# Antibody replacements against a DUF1771 domain-containing protein

The target is a bacterial DUF1771 domain-containing protein, or one domain of it: MNQDTIHQLHREAARQHELAAHSHRTASEHNEKGDNPAGNWHMQRAQEFSDRAYELAKEAHNKSGQIESL

The starting binder is an antibody Fv: VH: QVQLVQSGAEVKKPGSSVKVSCKASGYTFTYRFMHWVRQAPGQGLEWMGEIVLNNGNTDYNQRFKGRVTITADESTSTAYMELSSLRSEDTAVYYCARPGDYLTTPMAIWGQGTLVTVSS VL: DIVMTQTPLSLSVTPGQPASISCRSSQSLPEIEGIYFLHWYLQKPGQSPQLLIYEASKRASGVPDRFSGSGSGTDFTLKISRVEAEDVGVYYCMQDLEEHITFGQGTKLEIK

Co-folded model of the target and the binder:
Amino acid sequence: MNQDTIHQLHREAARQHELAAHSHRTASEHNEKGDNPAGNWHMQRAQEFSDRAYELAKEAHNKSGQIESL
Amino acid sequence: QVQLVQSGAEVKKPGSSVKVSCKASGYTFTYRFMHWVRQAPGQGLEWMGEIVLNNGNTDYNQRFKGRVTITADESTSTAYMELSSLRSEDTAVYYCARPGDYLTTPMAIWGQGTLVTVSS
Amino acid sequence: DIVMTQTPLSLSVTPGQPASISCRSSQSLPEIEGIYFLHWYLQKPGQSPQLLIYEASKRASGVPDRFSGSGSGTDFTLKISRVEAEDVGVYYCMQDLEEHITFGQGTKLEIK
């Protein structure tokens, strides 16, 4: 159970980082075309994905510490 | 067990404004979108806009540009949607919605809805 | 904006029989890093919408395995292998690929 949860947290964190990268590339494309409102929107998506990845990684770390201390 | 609890039903006159609140409670991660969606009687769902709770950045459906303002108070985990210059066509149930912890969809968790009735 | 078109708009189904709902997008919804930005919601009578299927094919927590989603590109399908009385409500597809989120117009499922 706890090991499966840690594995799932890392998998989800990786997916969130990949989505953040894609959102940044999409934002860059919009900014190059001068569509700054769309670029800003995709930048907000990228920031949300990055922040979620960070929180998932923190949770995975905390659960790894719990298993080790048991 | 994130919950979204919205303010109560309101009856408004044409030309006035309404401000609906949406309070998040339970364990949450930071940096989440909060979305607002409305549903007129017998109609489908219509996305109104969004806010990022921690920094206040917003994006709006162009149909509501100039009439909708979405704000948030991070210290109380509460988002607000204000719709101005109300018309009878704005009679609807207004929902807030946000992502869940492990899901990438923007609308895994929904408030109970707030009925706003606009009548003369 | 990406227009989401659902068919049929209404279904009347005998309990125990299958149901299928189609959602078509006005432009391709590509698979990005293993993700389709296409989701399904159920709104039961008198309730808020609830997430049913996310990323085209993944069941949300607590959703029975009689619900399944599939599709790619512009064509996505929600299937219920055996409709039960509790499945009554309106089903919506939704996309969040672009900056303006859009819903399909809804499919009302009733028991006959």
């Amino acid at each position: 159970m706890n090991q499966d949860t840690i594995h799932q947290l890392h998998r989800e964190a990786a997916r969130q980082h990949e989505l953040a990268a894609h959102s940044h590339r999409t934002a860059s494309e919009h900014n190059e075309k001068g569509d700054n409102p769309a670029g800003n929107w995709h930048m907000q998506r990228a920031q949300e994905f990055s922040d979620r990845a960070y929180e998932l990684a923190k949770e995975a770390h905390n659960k790894s510490g719990q298993i080790e201390s048991l | 067990q994130v919950q979204l609890v919205q303010s109560g039903a309101e009856v408004k006159k044409p030309g006035s404004s309404v401000k609906v609140s949406c309070k998040a409670s339970g364990y949450t991660f930071t940096y989440r979108f909060m979305h607002w969606v409305r549903q007129a009687p017998g109609q489908g769902l219509e996305w109104m806009g969004e806010i990022v709770l921690n920094n206040g950045n917003t994006d709006y459906n162009q149909r509501f540009k100039g009439r909708v303002t979405i704000t948030a108070d991070e210290s109380t985990s509460t988002a607000y949607m204000e719709l101005s210059s109300l018309r009878s066509e704005d009679t609807a149930v207004y929902y807030c919605a946000r992502p869940g912890d492990y899901l990438t969809t923007p609308m895994a968790i929904w408030g109970q809805g707030t009925l706003v009735t606009v009548s003369s | 904006d990406i227009v989401m078109t659902q068919t049929p708009l209404s279904l009347s189904v005998t309990p125990g029989q299958p149901a299928s709902i189609s959602c078509r997008s006005s432009q391709s919804l590509p698979e990005i890093e293993g993700i389709y930005f296409l989701h399904w919601y159920l709104q039961k009578p008198g309730q808020s919408p609830q997430l049913l299927i996310y990323e085209a094919s993944k069941r949300a927590s607590g959703v029975p395995d009689r619900f399944s989603g599939s599709g790619s590109g512009t064509d996505f399908t929600l299937k219920i292998s055996r409709v039960e009385a509790e499945d009554v409500g309106v089903y919506y597809c939704m996309q969040d690929l672009e900056e303006h989120i859009t819903f399909g117009q809804g499919t009302k499922l009733e028991i006959k």

The site is helical. It offers the nonpolar side chains of L19, W41 and F49 among charged residues such as R15, E18, R45, E48 and R52. Initially, the antibody's heavy chain (HC) meets W41, Q44, E48, E55, L56 and E59, while its light chain (LC) covers the stretch from R15 to H22 and reaches A38, W41, R45 and F49.

Antibody residues carry the prefix HC or LC, and residues without one belong to the target. Numbering is sequential along each chain and follows no antibody scheme. All structures and outcomes here are computed, and only experiments could confirm them. Each mutant is compared with the parent sequence, meaning the best design up to that point.

## HC Y102G/LC E98T

What happens when CDR-H3 trades a tyrosine for glycine and CDR-L3 a glutamate for threonine? The mutant ranks about level with the parent sequence, which stays in place. HC Y102 lies against L56 and hydrogen-bonds to E59, whereas glycine only grazes R52. LC position 98 has little contact with W41 either way. New packing between HC R32 and E48 may offset the missing ring.

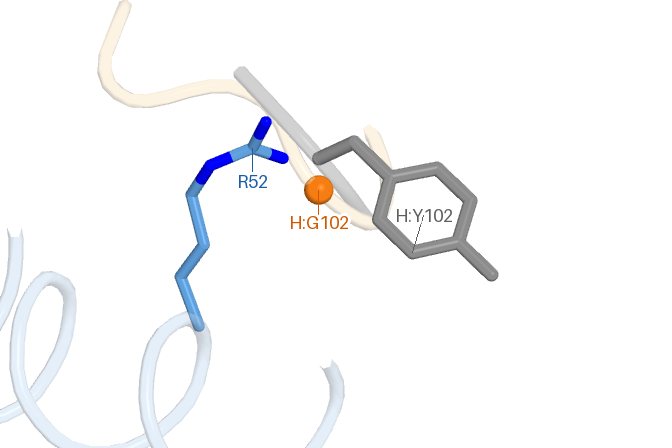
HC Y102G near R52, with the old binder laid onto the new pose; the old side chain is gray, the new one orange and target residues blue. Throughout, dashed lines are the polar contacts of just the one model drawn; a bond that most other predictions lack is treated as absent in the text.

## HC N55T

Does threonine in place of this CDR-H2 asparagine matter? Predicted binding is essentially unchanged, and the replacement is not kept. HC N55 only brushes Q44 and threonine finds no lasting partner, so there seems to be little to lose.

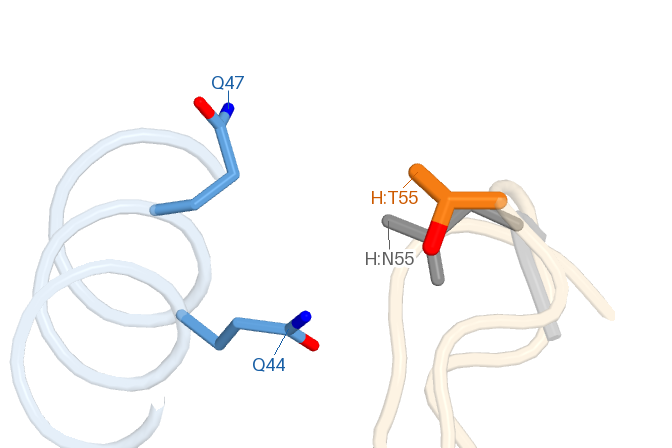
HC N55T beside Q44 and Q47.

## HC Y31R/LC L97Y

How does arginine in CDR-H1 fare alongside tyrosine in CDR-L3? The pair ranks higher and becomes the parent sequence. LC L97 hardly reaches W41 and H42, but tyrosine rests against H22 and H42, hydrogen-bonds to H22 and T26, and makes a backbone hydrogen bond with W41. HC R31 keeps its predecessor's faint contact with E48 and D51 and extends it to E55.

Nearby, HC E50 exchanges its hydrogen bond to W41 for a salt bridge with R45, while LC D96 loses its bonds to that arginine. Neither replacement can be credited alone.

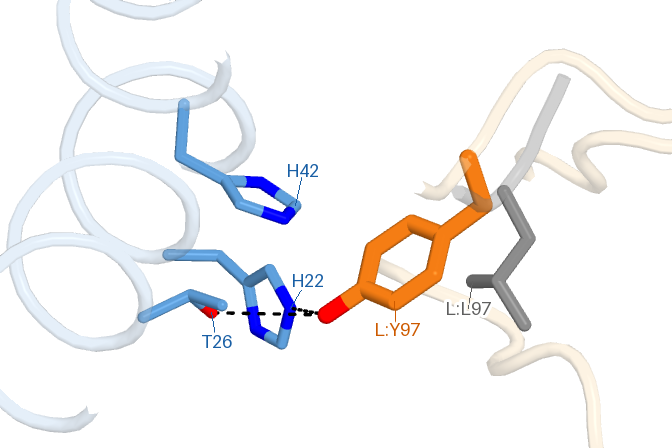
LC L97Y with H22, T26 and H42.

## LC E98T

What does this threonine do by itself in the new parent sequence? It is predicted to weaken binding greatly and is dropped. LC E98 now hydrogen-bonds to H42, and without it the antibody cannot be placed reliably on the target. The same replacement was tolerated alongside HC Y102G, when that bond was absent, which suggests that the glutamate's value depends on its surroundings.

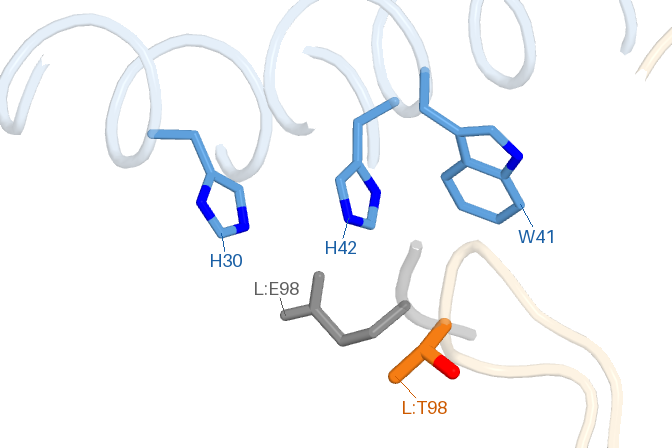
LC E98T near H30, W41 and H42.

## LC I35Y

Does an aromatic ring at this CDR-L1 position change the ranking? It stays about the same, as does the parent sequence. Tyrosine covers R15 and L19 just as isoleucine does, while LC F37 loses its contact with L19. The extra bulk appears to bring no net benefit.

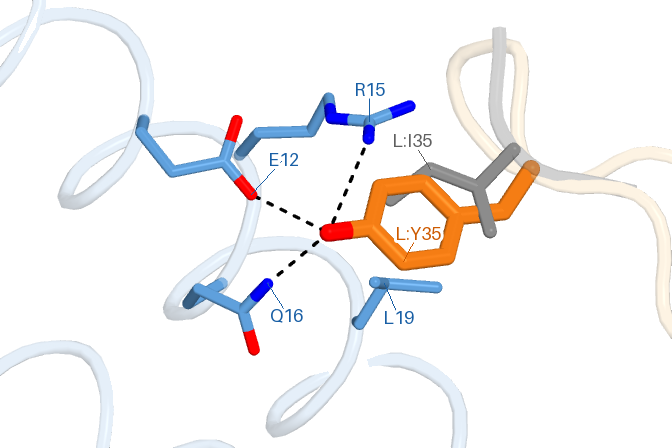
LC I35Y among E12, R15, Q16 and L19.

## LC Y97V

What if the CDR-L3 tyrosine becomes valine? The mutant ranks about equal, and the parent sequence retains tyrosine. Valine gives up the hydrogen bonds to H22 and T26 and merely skims W41 and H42. Meanwhile, HC E50 switches from R45 back to W41, LC E33 gains packing with L19, and LC F37 with R45. These adjustments may compensate, but the tyrosine's contacts evidently are not essential to the ranking.

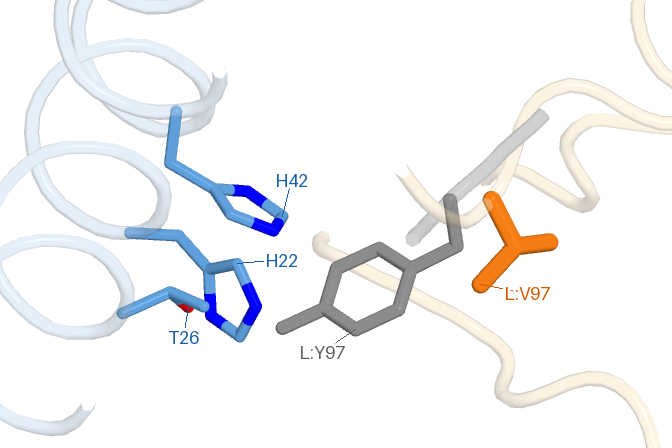
LC Y97V facing H22, T26 and H42.

## HC N55Y/LC I32N

What follows from a bulkier residue in CDR-H2 and a polar one in CDR-L1? This mutant ranks far lower and is set aside. In the parent sequence, HC N55 lightly touches Q44 and Q47, and LC I32 sits against H22. The mutant has no dependable modelled arrangement, so crowding by tyrosine and loss of nonpolar packing remain untested explanations.

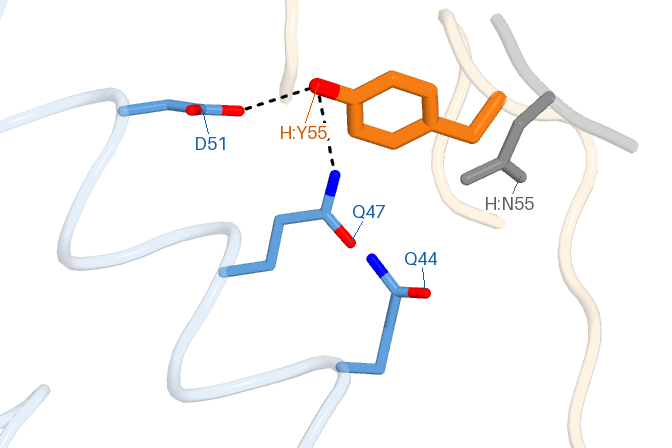
HC N55Y near Q44, Q47 and D51.

## LC E33A

How does the design respond when a CDR-L1 glutamate is shortened to alanine? The replacement is predicted to strengthen binding greatly and enters the parent sequence. LC E33 presses against E18, putting negative charges close together. Alanine keeps the packing without the charge and also meets L19, so relief of repulsion is the likely reason. Elsewhere, LC F37 gains contact with F49, while HC F33 lets go of E48 and LC I35 of R15.

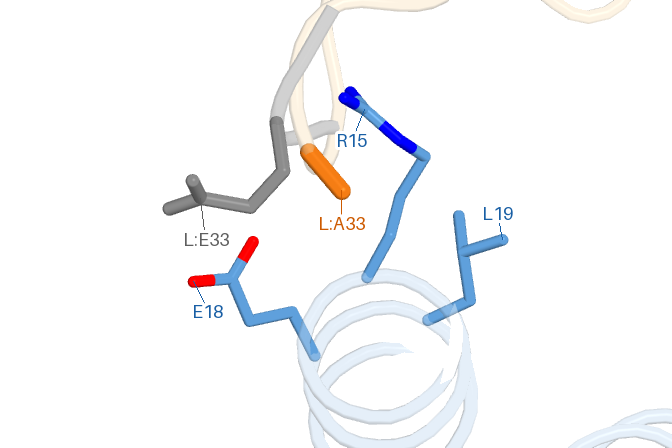
LC E33A beside R15, E18 and L19.

## HC E50N

What is the effect of asparagine in place of this CDR-H2 glutamate? The mutant ranks far lower, so glutamate stays. HC E50 forms a salt bridge with R45, whereas the shorter, neutral asparagine only grazes W41. The HC R32 bridge to E48 also disappears, as do hydrogen bonds from LC E98 to H42 and LC E99 to the A38 backbone. Some new contacts form, but the charge pair probably helps hold the wider interface in place.

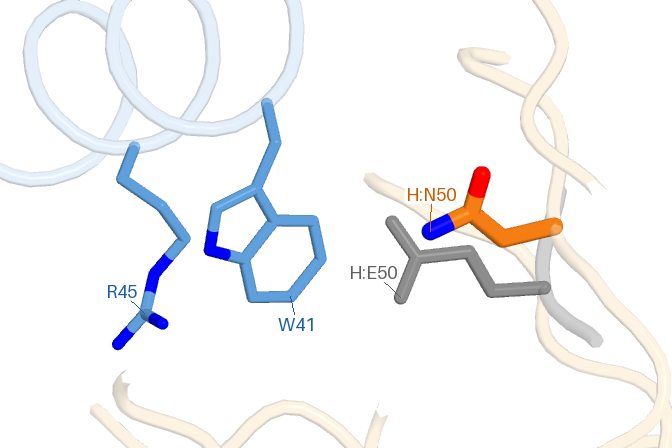
HC E50N with W41 and R45.

## HC V52Y/HC Y102W

How do larger aromatic side chains in CDR-H2 and CDR-H3 perform? Together they are predicted to weaken binding sharply, and neither is kept. HC V52 rests on Q44, while tyrosine there meets Q47 and E48 and hydrogen-bonds to D51. HC Y102, which now bonds to R52 and lies against R52 and L56, gives way to a tryptophan that scarcely reaches Q16 and L56. That loss may outweigh the new contacts, although either replacement could be responsible.

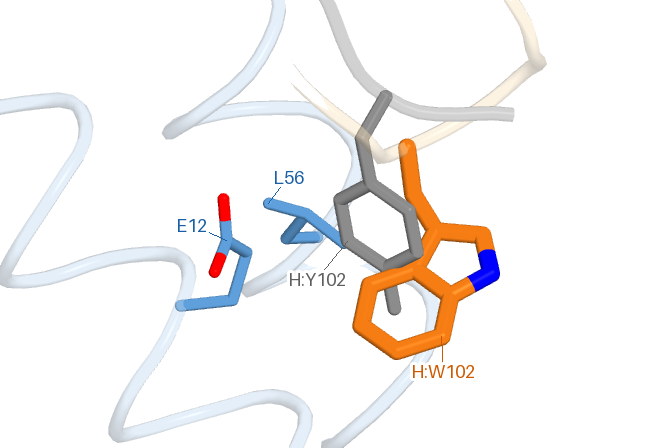
HC Y102W near E12 and L56, with the old binder laid onto the new pose.

## LC I32E/LC D96E

What do glutamates at these light-chain positions do? They rank far lower than the parent sequence and are discarded. LC I32 fits against L19 and H22, but glutamate keeps only a trace of contact with L19. LC position 96 remains marginal to W41. The antibody shifts, separating HC R32 from E48, HC Y102 from its packing on R52, and LC E98 from H42. A charge beside nonpolar L19 is a plausible cause, though it is not tested alone.

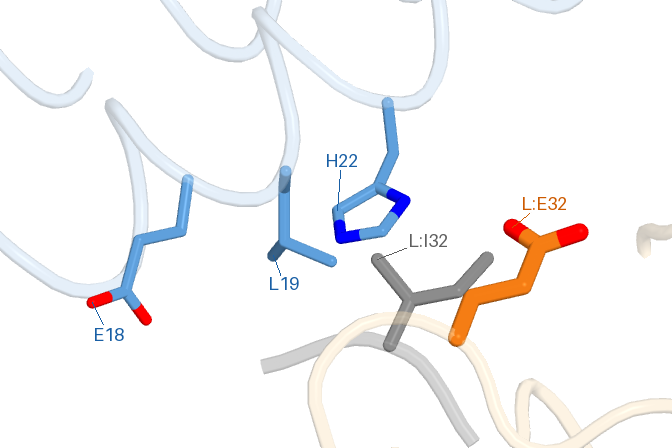
LC I32E beside E18, L19 and H22.

## HC E50I/HC Y102E

What if CDR-H2 loses a negative charge while CDR-H3 gains one? Predicted binding weakens greatly, and the parent sequence stands. Isoleucine lies against W41 but cannot reproduce the HC E50 salt bridge with R45. HC E102 makes no stable contact where tyrosine engaged R52 and L56. As with HC E50N, CDR-L3 loses its hydrogen bonds to H42 and A38, consistent with a supporting role for HC E50, though both replacements may contribute.

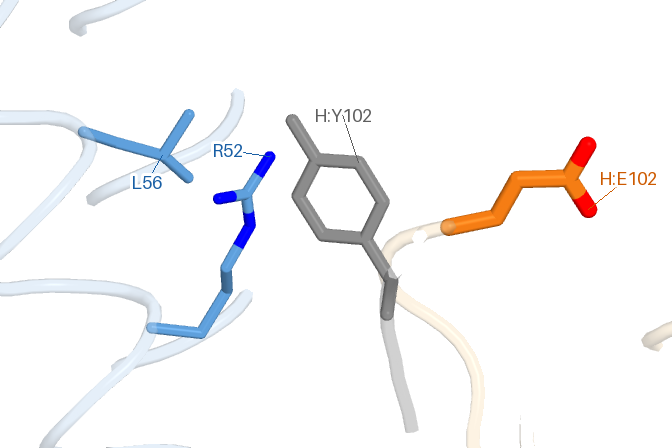
HC Y102E with R52 and L56.

## HC F33E/LC A33K

How does an acid in CDR-H1 combine with a base in CDR-L1? The combination ranks far lower and is not carried forward. HC F33 covers Q44 and R45, whereas glutamate bridges to R52 but lies against the similarly charged E48. LC K33 retains alanine's contact with E18 but not L19. The binding position moves, bringing HC E50 near E48 and breaking the salt bridges from HC E50 to R45 and HC R32 to E48. Repulsion around E48 may explain part of the drop.

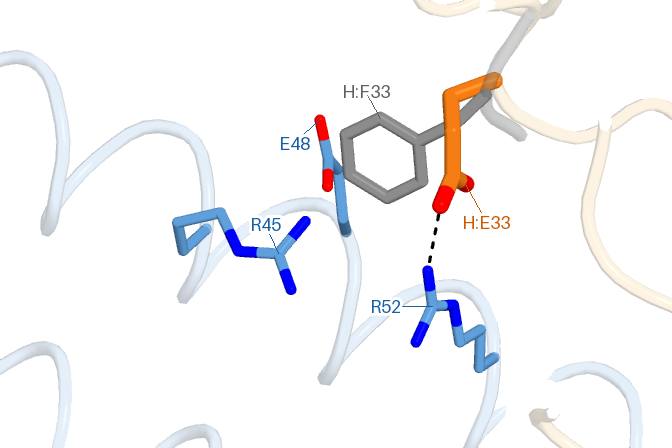
HC F33E among R45, E48 and R52, with the old binder laid onto the new pose.

## LC F37I

Does it matter whether this nonpolar CDR-L1 residue is aromatic or branched? Isoleucine is predicted to weaken binding by a wide margin, so phenylalanine remains. The ring spans L19 and F49, while isoleucine has no persistent target contact, probably because it lacks the reach. HC Y102 also loses packing with R52, and LC E99 its bond to A38. A new salt bridge from LC D96 to R45 does not make up the difference.

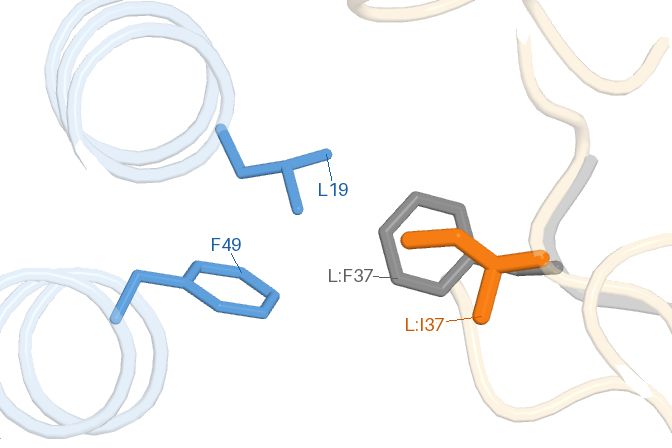
LC F37I near L19 and F49.

## HC D59Y/LC E99P

What happens when acidic residues in CDR-H2 and CDR-L3 become tyrosine and proline? The mutant ranks higher, and both replacements are kept. HC Y59 preserves aspartate's packing with W41 and adds P37. LC P99 still sits against A38 and W41, giving up glutamate's contact with P37 and its bond to the A38 backbone, but also removing a negative charge near D35.

Elsewhere, HC F33 regains E48, and HC R31 forms a salt bridge with E48 while approaching the positive R52. Better nonpolar coverage and less repulsion near D35 could both help, but their shares are unknown.

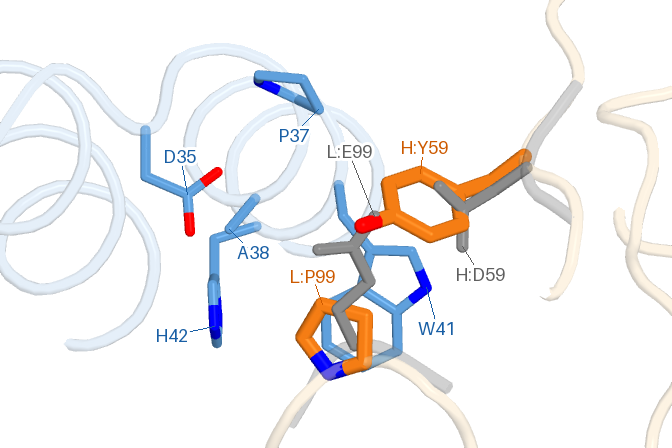
HC D59Y/LC E99P with D35, P37, A38, W41 and H42.

## HC Y31R/HC D59Y/LC E33A/LC L97Y/LC E99P

The best design overall carries these replacements, ranks far higher than the start and has a confidently modelled interface: VH: QVQLVQSGAEVKKPGSSVKVSCKASGYTFTRRFMHWVRQAPGQGLEWMGEIVLNNGNTYYNQRFKGRVTITADESTSTAYMELSSLRSEDTAVYYCARPGDYLTTPMAIWGQGTLVTVSS VL: DIVMTQTPLSLSVTPGQPASISCRSSQSLPEIAGIYFLHWYLQKPGQSPQLLIYEASKRASGVPDRFSGSGSGTDFTLKISRVEAEDVGVYYCMQDYEPHITFGQGTKLEIK

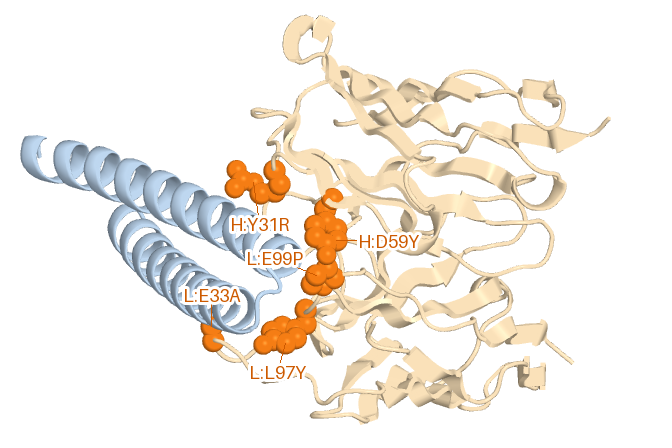
The whole final complex, with the target pale blue, the binder pale orange and side chains that differ from the start as orange spheres.

## What this target wants from a binder

Around E18, L19 and F49, the predictions favor uncharged, nonpolar partners. The clearest cases are alanine over glutamate at LC position 33 and phenylalanine over isoleucine at LC position 37. Keeping LC I32 against L19 and H22 also looks preferable, though that evidence comes from paired replacements.

At the polar contacts, they favor HC E50 opposite R45 and LC E98, which in the final model hydrogen-bonds to H30 and H42. HC R31 and HC R32 complement the acidic run of E48, D51 and E55, with HC F33 packed nearby. Around P37, A38 and W41, the rings of HC Y59 and LC P99 are favored as a pair over acidic side chains. LC positions 35 and 97 allow some variety, and threonine is tolerated at HC position 55.

The predictions argue against placing an acid beside E18, and possibly beside D35 or E48, against removing the acidic partners of R45 and H42, and against shortening the side chain that spans L19 and F49. Additional contacts alone do not ensure stronger predicted binding, so each replacement is best judged by what happens across the whole interface.